The target was a DUF6514 family protein from Fournierella sp.

Target sequence: MTAAVNEAPKAKHTFQYLPLAQVTRARGSKKFYPTYGLQVIADGFELFRLNDVTMDMVMMVRMANMCNEGNLEPCHLYEVIDNFFGGE

Starting antibody Fv, numbered sequentially along each chain: VH: QVQLVQSGAEVKKPGSSVKVSCKASGYTLTNNYIHWVRQAPGQGLEWMGWINLNDGNTQYNEKFKGRVTITADKSTSTAYMELSSLRSEDTAVYYCAREFYGLRYWGQGTTVTVSS VL: DIQMTQSPSSLSASVGDRVTITCKASQNIGFDLAWYQQKPGKAPKSLISSGALLQSGVPSRFSGSGSGTDFTLTISSLQPEDFATYFCQQNYDEKFTFGQGTKVEIK

Co-folded model of the target and the binder:
């Protein structure tokens, strides 16, 4: 029995986390501000997106790079966001 | 950790008002939306409205417009919901919830009983 | 206003069953749908946001799918702790409308 077949990765999704430059506003406000959302892609197709994650471009890019390097499973995304931005 | 702590249970007479508090602590997004949701005995969840603690803007469910007032104290991160002209059908558990891509963090609930 | 309609209103199922609950929006809401679980006497618990994103600590037997107007919550193999009421909620507009709920009962 070739254990190599059983050792091959299962059908593994490739996830991409792409920062989205956005201009948005708080509900009911007329004041627009620049911010960054995050687009989550599985195997080339958009899975979902988060809007207005942070106004901090440097931290957004750093977080997205970490997610991409680790091929982060999307179910862990909220924990990663909390770890990056939760230290107010 | 994110935590929402609500004021204690209330028993009220018809025609009076109730004001429930919700102190929110911990992490928040750029905009800090606190929602109020109620649930009458044996019934589903009913959205009442929200407030953005950062700027004080509100939105209400039209069903309650004119009877509900949602306010906040930004310095203490506390939201308040006041419901006036109480009736027996306003007997419910009132929840506050903090928005984080949906209503992710919930208070423990405040039971309001309206009886003669 | 956007109305959310859940199906079924209630269902009976056995441990190990595959359970499917649907939620239909009265207009296109993109991915802006969340699912909540509520047990008697407890505050609702967030399960899924953005149509498909599992909250941290939610078992992988729960999954969400759909976009636009038609959304599905699936429990692949029902466990004793999953007997509860499930609510969908749109967060597309500024008025966060809940579905009427689906009660999942034993047997």
């Amino acid at each position: 029995m070739t254990a190599a077949v059983n050792e091959a990765p299962k059908a593994k999704h490739t996830f991409q986390y792409l920062p989205l430059a956005q201009v948005t506003r708080a509900r009911g406000s007329k004041k627009f501000y620049p911010t960054y959302g995050l687009q989550v892609i599985a195997d080339g197709f958009e899975l979902f997106r988060l809007n207005d994650v942070t106004m901090d471009m440097v931290m957004m890019v750093r977080m997205a790079n970490m997610c991409n390097e680790g091929n982060l499973e999307p179910c862990h995304l909220y924990e990663v966001i909390d770890n990056f931005f939760g230290g107010e | 950790q994110v935590q929402l702590v609500q004021s204690g249970a209330e028993v009220k007479k018809p025609g009076s008002s109730v004001k429930v508090s919700c102190k929110a602590s911990g992490y928040t997004l750029t905009n800090n939306y606190i929602h109020w949701v109620r649930q009458a005995p044996g019934q589903g969840l009913e959205w009442m409205g929200w407030i953005n603690l950062n700027d004080g803007n509100t939105q209400y469910n039209e069903k309650f417009k004119g009877r509900v007032t949602i306010t906040a104290d930004k310095s203490t991160s506390t939201a308040y919901m006041e419901l006036s002209s109480l009736r027996s059908e306003d007997t419910a558990v009132y929840y506050c919830a903090r928005e984080f891509y949906g209503l992710r963090y919930w208070g423990q609930g405040t039971t309001v009983t309206v009886s003669s | 206003d956007i109305q959310m309609t859940q199906s079924p209103s209630s269902l009976s199922a056995s441990v190990g069953d595959r359970v499917t609950i649907t939620c239909k929006a009265s207009q296109n809401i993109g991915f802006d749908l969340a699912w909540y679980q509520q047990k008697p006497g407890k505050a609702p618990k967030s399960l899924i946001s953005s149509g498909a994103l599992l909250q941290s600590g939610v078992p992988s037997r729960f999954s969400g799918s759909g976009s636009g107007t038609d959304f599905t919550l699936t429990i692949s193999s029902l466990q004793p702790e999953d007997f509860a009421t499930y609510f969908c909620q749109q967060n597309y507009d500024e008025k966060f409308t809940f579905g009427q709920g689906t009660k999942v009962e034993i047997k």

All structures and outcomes described here were predicted by computation, and none was measured.

Round 1 combined heavy Asn31His and Trp50Leu. Asn31, in CDR-H1, had touched target Ala26 and hydrogen-bonded to target Tyr33, while Trp50, in CDR-H2, lay against target Arg27. After these changes the binder showed a predicted gain in affinity over the starting design and became the current lead. His31 found no steady partner, but Leu50 still met Arg27, and light Asp93 gained a backbone hydrogen bond to that arginine. The smaller leucine may have let the target loop settle closer, though neither change was tested alone.

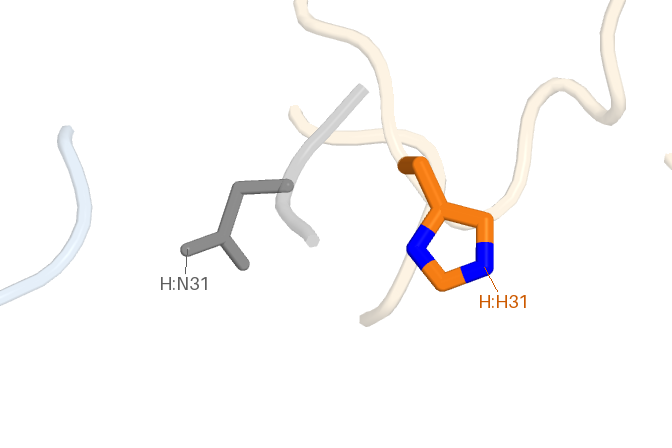
Heavy Asn31His, with the old binder overlaid on the new pose, the old side chain gray and the new orange; target residues, blue in other close-ups, are too distant to appear. Only one of the repeated predictions is pictured each time, with dashes for its possible hydrogen bonds; the text counts only contacts that most of the models share.

Round 2 tried light Leu53Phe in CDR-L2, where leucine nestled among target Phe48, Leu50, Pro74, Leu77 and Tyr78. Set against the current lead, the prediction came out worse. Phenylalanine kept these neighbors except Pro74, and nearby light Ser50 lost touch with target Phe48. The rigid ring probably fitted this hydrophobic patch between strand and helix less well.

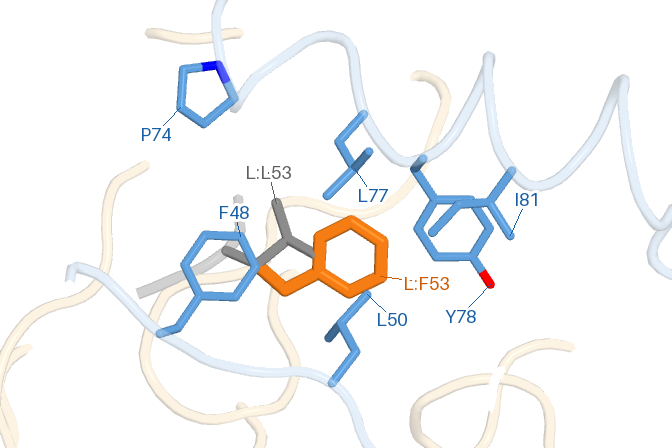
Light Leu53Phe with target Phe48, Leu50, Pro74, Leu77, Tyr78 and Ile81.

Round 3 paired light Gln55His and Glu94Tyr. Gln55, in CDR-L2, rested on target Tyr78; Glu94, in CDR-L3, touched target Arg27 and formed a salt bridge with Arg25. The variant behaved in the model as roughly the equal of the current lead, which stayed in place. Both new residues preserved the packing, so the lost salt bridge was perhaps worth little, or was compensated.

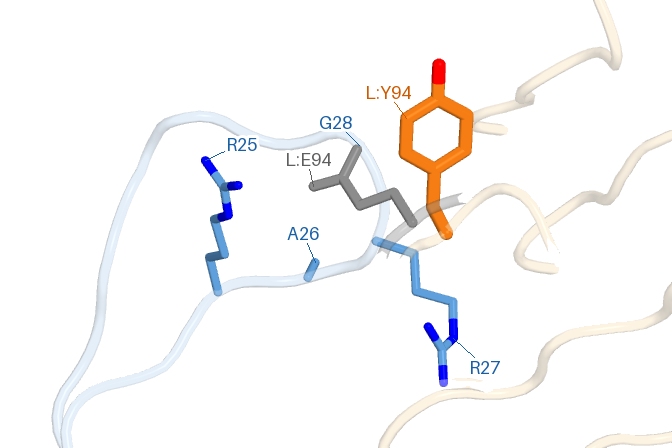
Light Glu94Tyr with target Arg25, Ala26, Arg27 and Gly28.

Round 4 made heavy Tyr101His in CDR-H3. The tyrosine had leaned on target Leu50 and Tyr78 and hydrogen-bonded to the backbone of target Asn51. The histidine form was predicted to grip the target more tightly and became the current lead. It kept the Leu50 contact and the hydrogen bond but let go of Tyr78, to which heavy Phe100 gained a backbone hydrogen bond. A smaller polar side chain apparently did the essential job while leaving its neighbor more room.

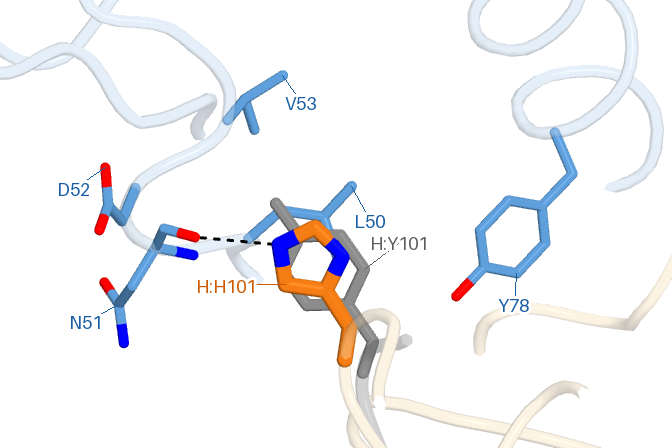
Heavy Tyr101His with target Leu50, Asn51, Asp52, Val53 and Tyr78.

Round 5 brought light Ser49Thr and Leu53Val together. Ser49, a framework residue, hydrogen-bonded to target Tyr78, and Leu53 covered target Phe48, Leu50, Leu77 and Tyr78. With both changes, predicted affinity fell far below that of the current lead. Thr49 only grazed Tyr78, Val53 reached only Phe48, and the pose shifted. Both replacements branch next to the backbone, which may have been awkward here, but their effects could not be separated.

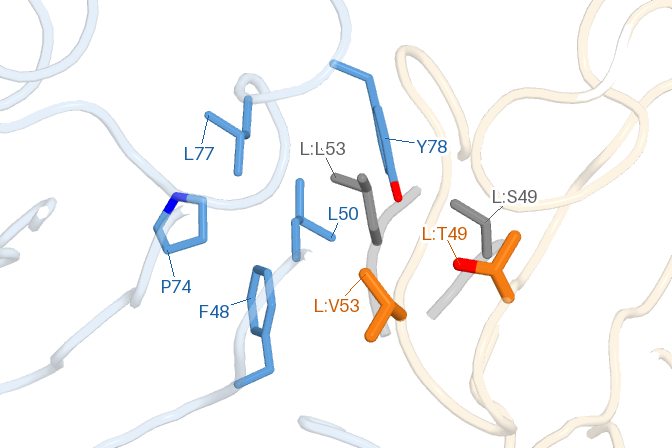
Light Ser49Thr and Leu53Val with target Phe48, Leu50, Pro74, Leu77 and Tyr78.

Round 6 tested light Phe31Trp in CDR-L1, whose phenyl ring lay along the target strand at Glu46, Leu47 and Phe48. The computed result was far worse than for the current lead. Tryptophan made no lasting contact, and the heavy chain's contacts rearranged too. The larger indole probably could not lie where the phenyl ring had.

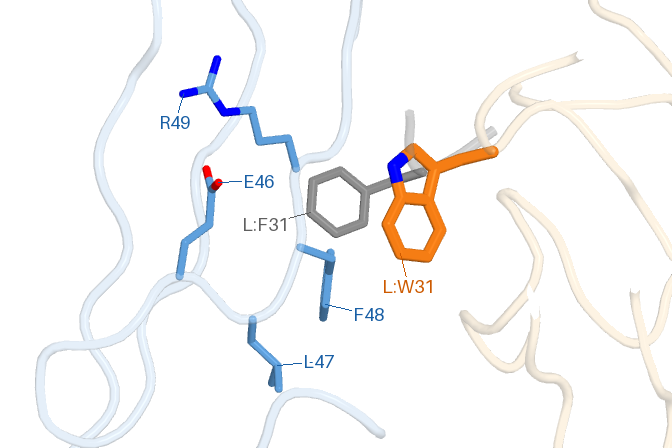
Light Phe31Trp with target Glu46, Leu47, Phe48 and Arg49.

Round 7 introduced heavy Leu29Phe in CDR-H1, where leucine touched target Phe85. This variant was modelled as a weaker binder than the current lead. The ring merely brushed target Phe85 and Gly86, while heavy Tyr27 lost its hold on target Asp82. The extra bulk may have displaced the binder's loop.

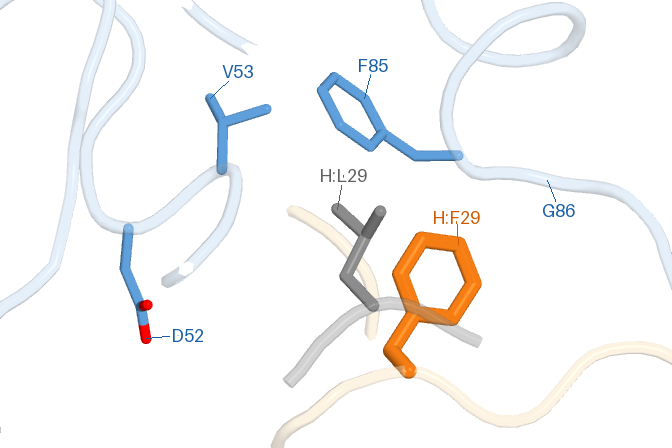
Heavy Leu29Phe with target Asp52, Val53, Phe85 and Gly86.

Round 8 tried light Leu53Ile, replacing the leucine that spanned target Phe48, Leu50, Leu77 and Tyr78. The isoleucine form was expected to hold the target far less tightly than the current lead. It retained Phe48 and Tyr78 but missed both target leucines. Since the two side chains are isomers, shape seemed to matter more than hydrophobicity alone.

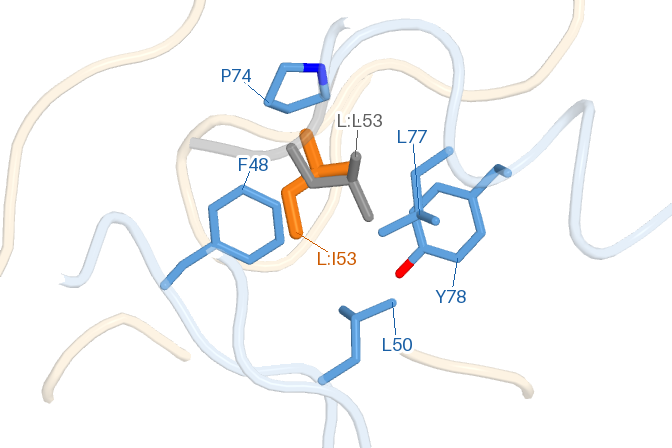
Light Leu53Ile with target Phe48, Leu50, Pro74, Leu77 and Tyr78.

Round 9 combined heavy Leu29Trp with light Ser49Tyr, replacing the residues that touched target Phe85 and hydrogen-bonded to target Tyr78, respectively. These changes brought a large predicted loss of affinity relative to the current lead. The complex could not be placed reliably, so no new contacts could be read. Crowding at either site was plausible, but remained a guess.

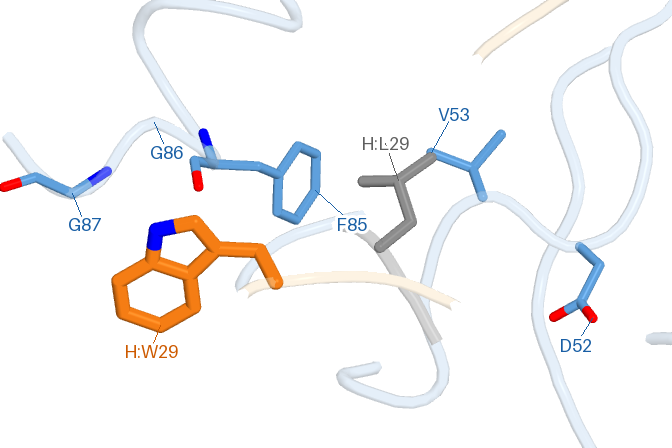
Heavy Leu29Trp, overlaid on the earlier design's pose, with target Asp52, Val53, Phe85, Gly86 and Gly87.

Round 10 made light Asn91Lys in CDR-L3, where asparagine shared a backbone hydrogen bond with target Arg27. Compared with the current lead, the prediction was much poorer. Lysine had no stable target contact, and heavy Tyr27 came away from target Asp82 and Phe85. A long, positively charged side chain was probably unwelcome beside the arginine.

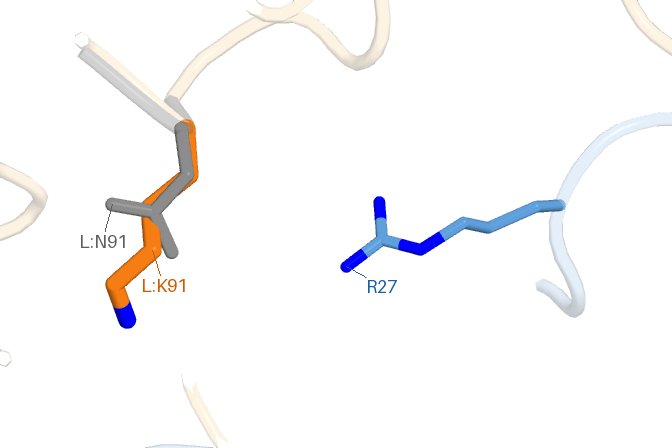
Light Asn91Lys with target Arg27.

Round 11 paired light Leu53Pro and Phe96Ile. Leu53 occupied its hydrophobic patch, and Phe96, in CDR-L3, lay against target Arg27. The variant behaved as a badly compromised binder in the model, relative to the current lead. Pro53 missed target Leu50 and Leu77, Ile96 scarcely reached Arg27, and light Ser49 lost its bond to target Tyr78. Either the constrained proline or the loss of an aromatic face beside the arginine could have been responsible.

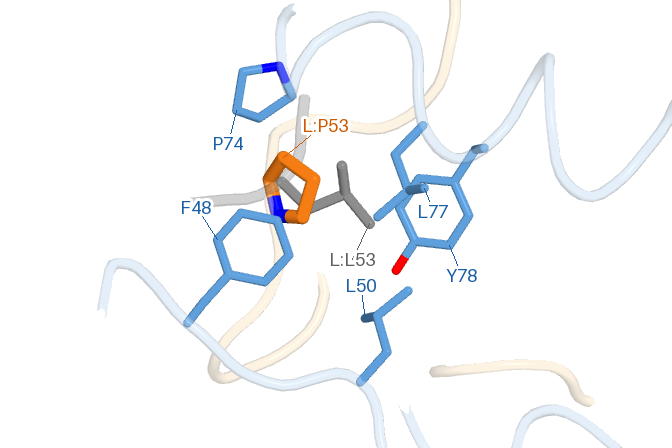
Light Leu53Pro with target Phe48, Leu50, Pro74, Leu77 and Tyr78.

Round 12 joined heavy Tyr33Phe and Leu50Val. Both original residues touched target Arg27, and Tyr33, in CDR-H1, also hydrogen-bonded to its backbone. This form's predicted grip was far looser than the current lead's. Phe33 still packed there but lacked the hydroxyl for the bond, and the shorter Val50 hardly made contact. Either loss, or both, may have loosened the hold on the arginine.

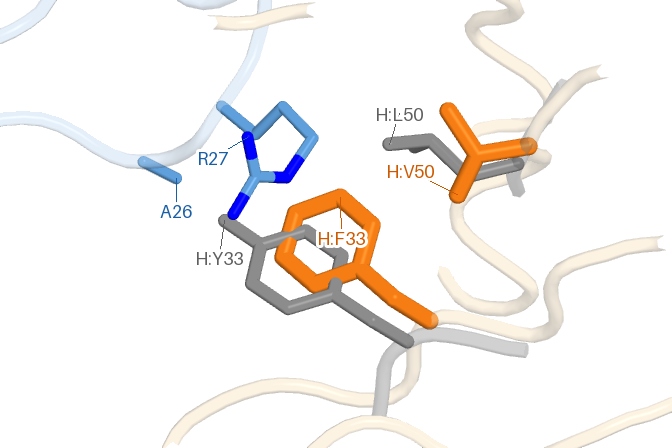
Heavy Tyr33Phe and Leu50Val with target Ala26 and Arg27.

Round 13 combined heavy His101Asn with light Glu94Tyr. His101 touched target Leu50 and bonded to the Asn51 backbone, whereas Glu94 by now only skimmed target Arg25, Arg27 and Gly28. After these changes predicted affinity rose, and the variant became the current lead. Asn101 kept both interactions, and Tyr94 just brushed Arg27. Elsewhere, heavy His31 reached target Asp52, and heavy Asn57 and Gln59 engaged target Gly28. Contacts at the changed sites did not explain the gain, and neither change could be credited alone.

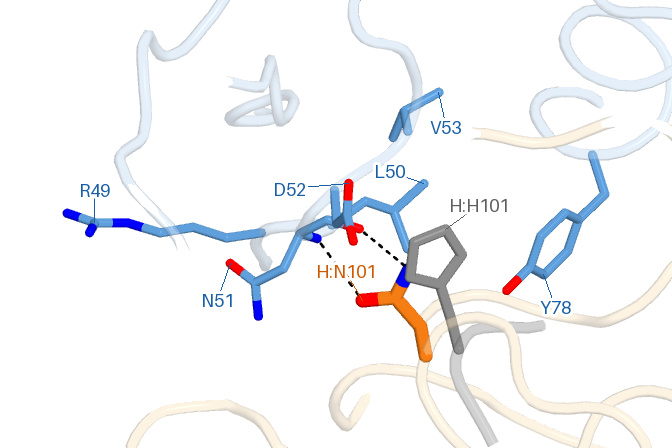
Heavy His101Asn with target Arg49, Leu50, Asn51, Asp52, Val53 and Tyr78.

Round 14 tested heavy Tyr33Asp, replacing the tyrosine that packed against target Arg27 and bonded to its backbone. The computed outcome was worse than for the current lead. Aspartate barely reached target Ala26, Arg27 or Gly28, and heavy Gln59 lost Gly28. A complementary charge apparently could not replace the tyrosine's reach, ring and hydroxyl.

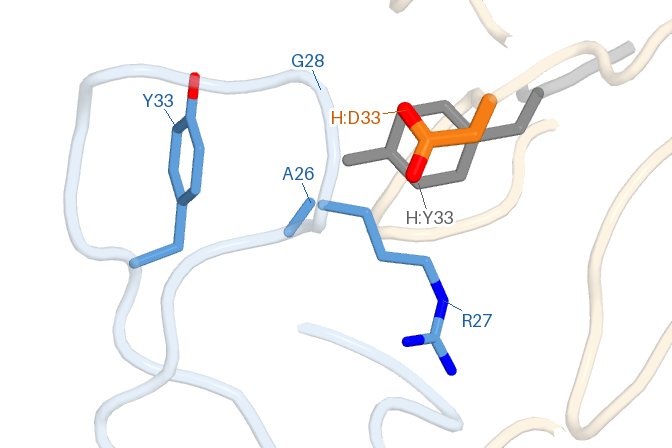
Heavy Tyr33Asp with target Ala26, Arg27, Gly28 and Tyr33.

Round 15 paired light Phe31Ile and Leu53Met. Phe31 ran along target Glu46 through Arg49, and Leu53 still met target Phe48, Leu50, Leu77 and Tyr78. The variant was predicted to be a much weaker binder than the current lead. Ile31 only grazed Arg49, and Met53 lost target Leu50. Both changes thinned the packing on the same strand, so either may have contributed.

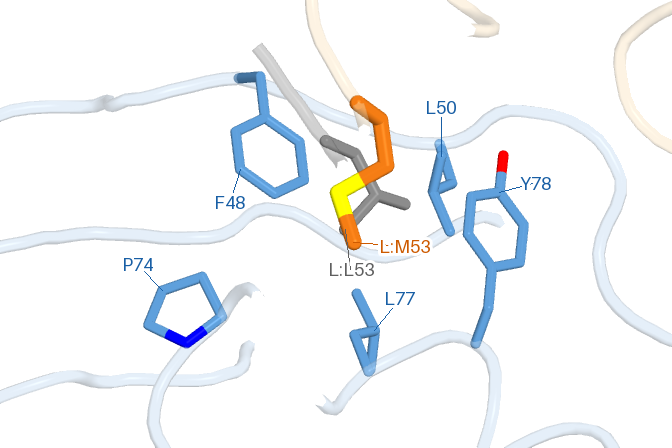
Light Leu53Met with target Phe48, Leu50, Pro74, Leu77 and Tyr78.

The best design was therefore that of round 13, carrying heavy Asn31His, Trp50Leu and Tyr101Asn (by way of histidine) and light Glu94Tyr. It was predicted to bind far better than the start, with a confidently modelled interface.

Final sequence: VH: QVQLVQSGAEVKKPGSSVKVSCKASGYTLTHNYIHWVRQAPGQGLEWMGLINLNDGNTQYNEKFKGRVTITADKSTSTAYMELSSLRSEDTAVYYCAREFNGLRYWGQGTTVTVSS VL: DIQMTQSPSSLSASVGDRVTITCKASQNIGFDLAWYQQKPGKAPKSLISSGALLQSGVPSRFSGSGSGTDFTLTISSLQPEDFATYFCQQNYDYKFTFGQGTKVEIK

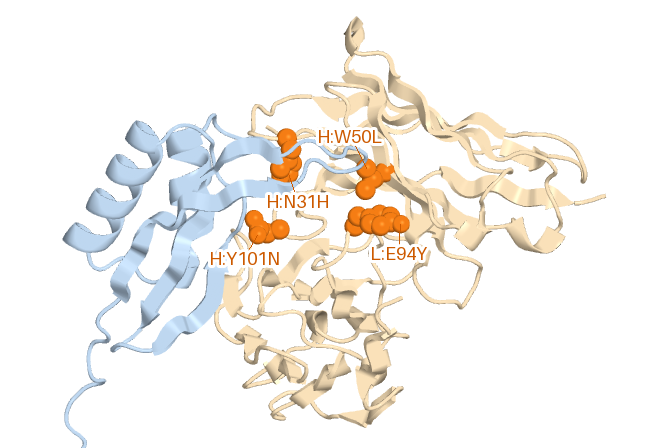
The final complex, with the target pale blue, the binder pale orange and side chains that differ from the start as orange spheres.

The predictions favored a close fit to the target's strand and adjoining helix. Light position 53 needed leucine to span target Phe48, Leu50, Leu77 and Tyr78; every variant replacing it fared worse. Light position 31 suited phenylalanine along target Glu46 to Arg49, and light Ser49 offered a small hydrogen-bonding partner for target Tyr78, though it was never changed alone. Heavy position 101 favored a compact polar residue that touched target Leu50 and bonded to the Asn51 backbone.

Around target Arg27, the favored arrangement was heavy Tyr33 for its ring and hydroxyl, heavy Leu50 for packing, and a salt bridge from heavy Glu99, which went untested. Heavy Thr30 and His31 added polar contacts with target Asp52. The predictions argued against more bulk at heavy 29 or light 31, lysine at light 91, and trading heavy Tyr33 for a short acidic side chain.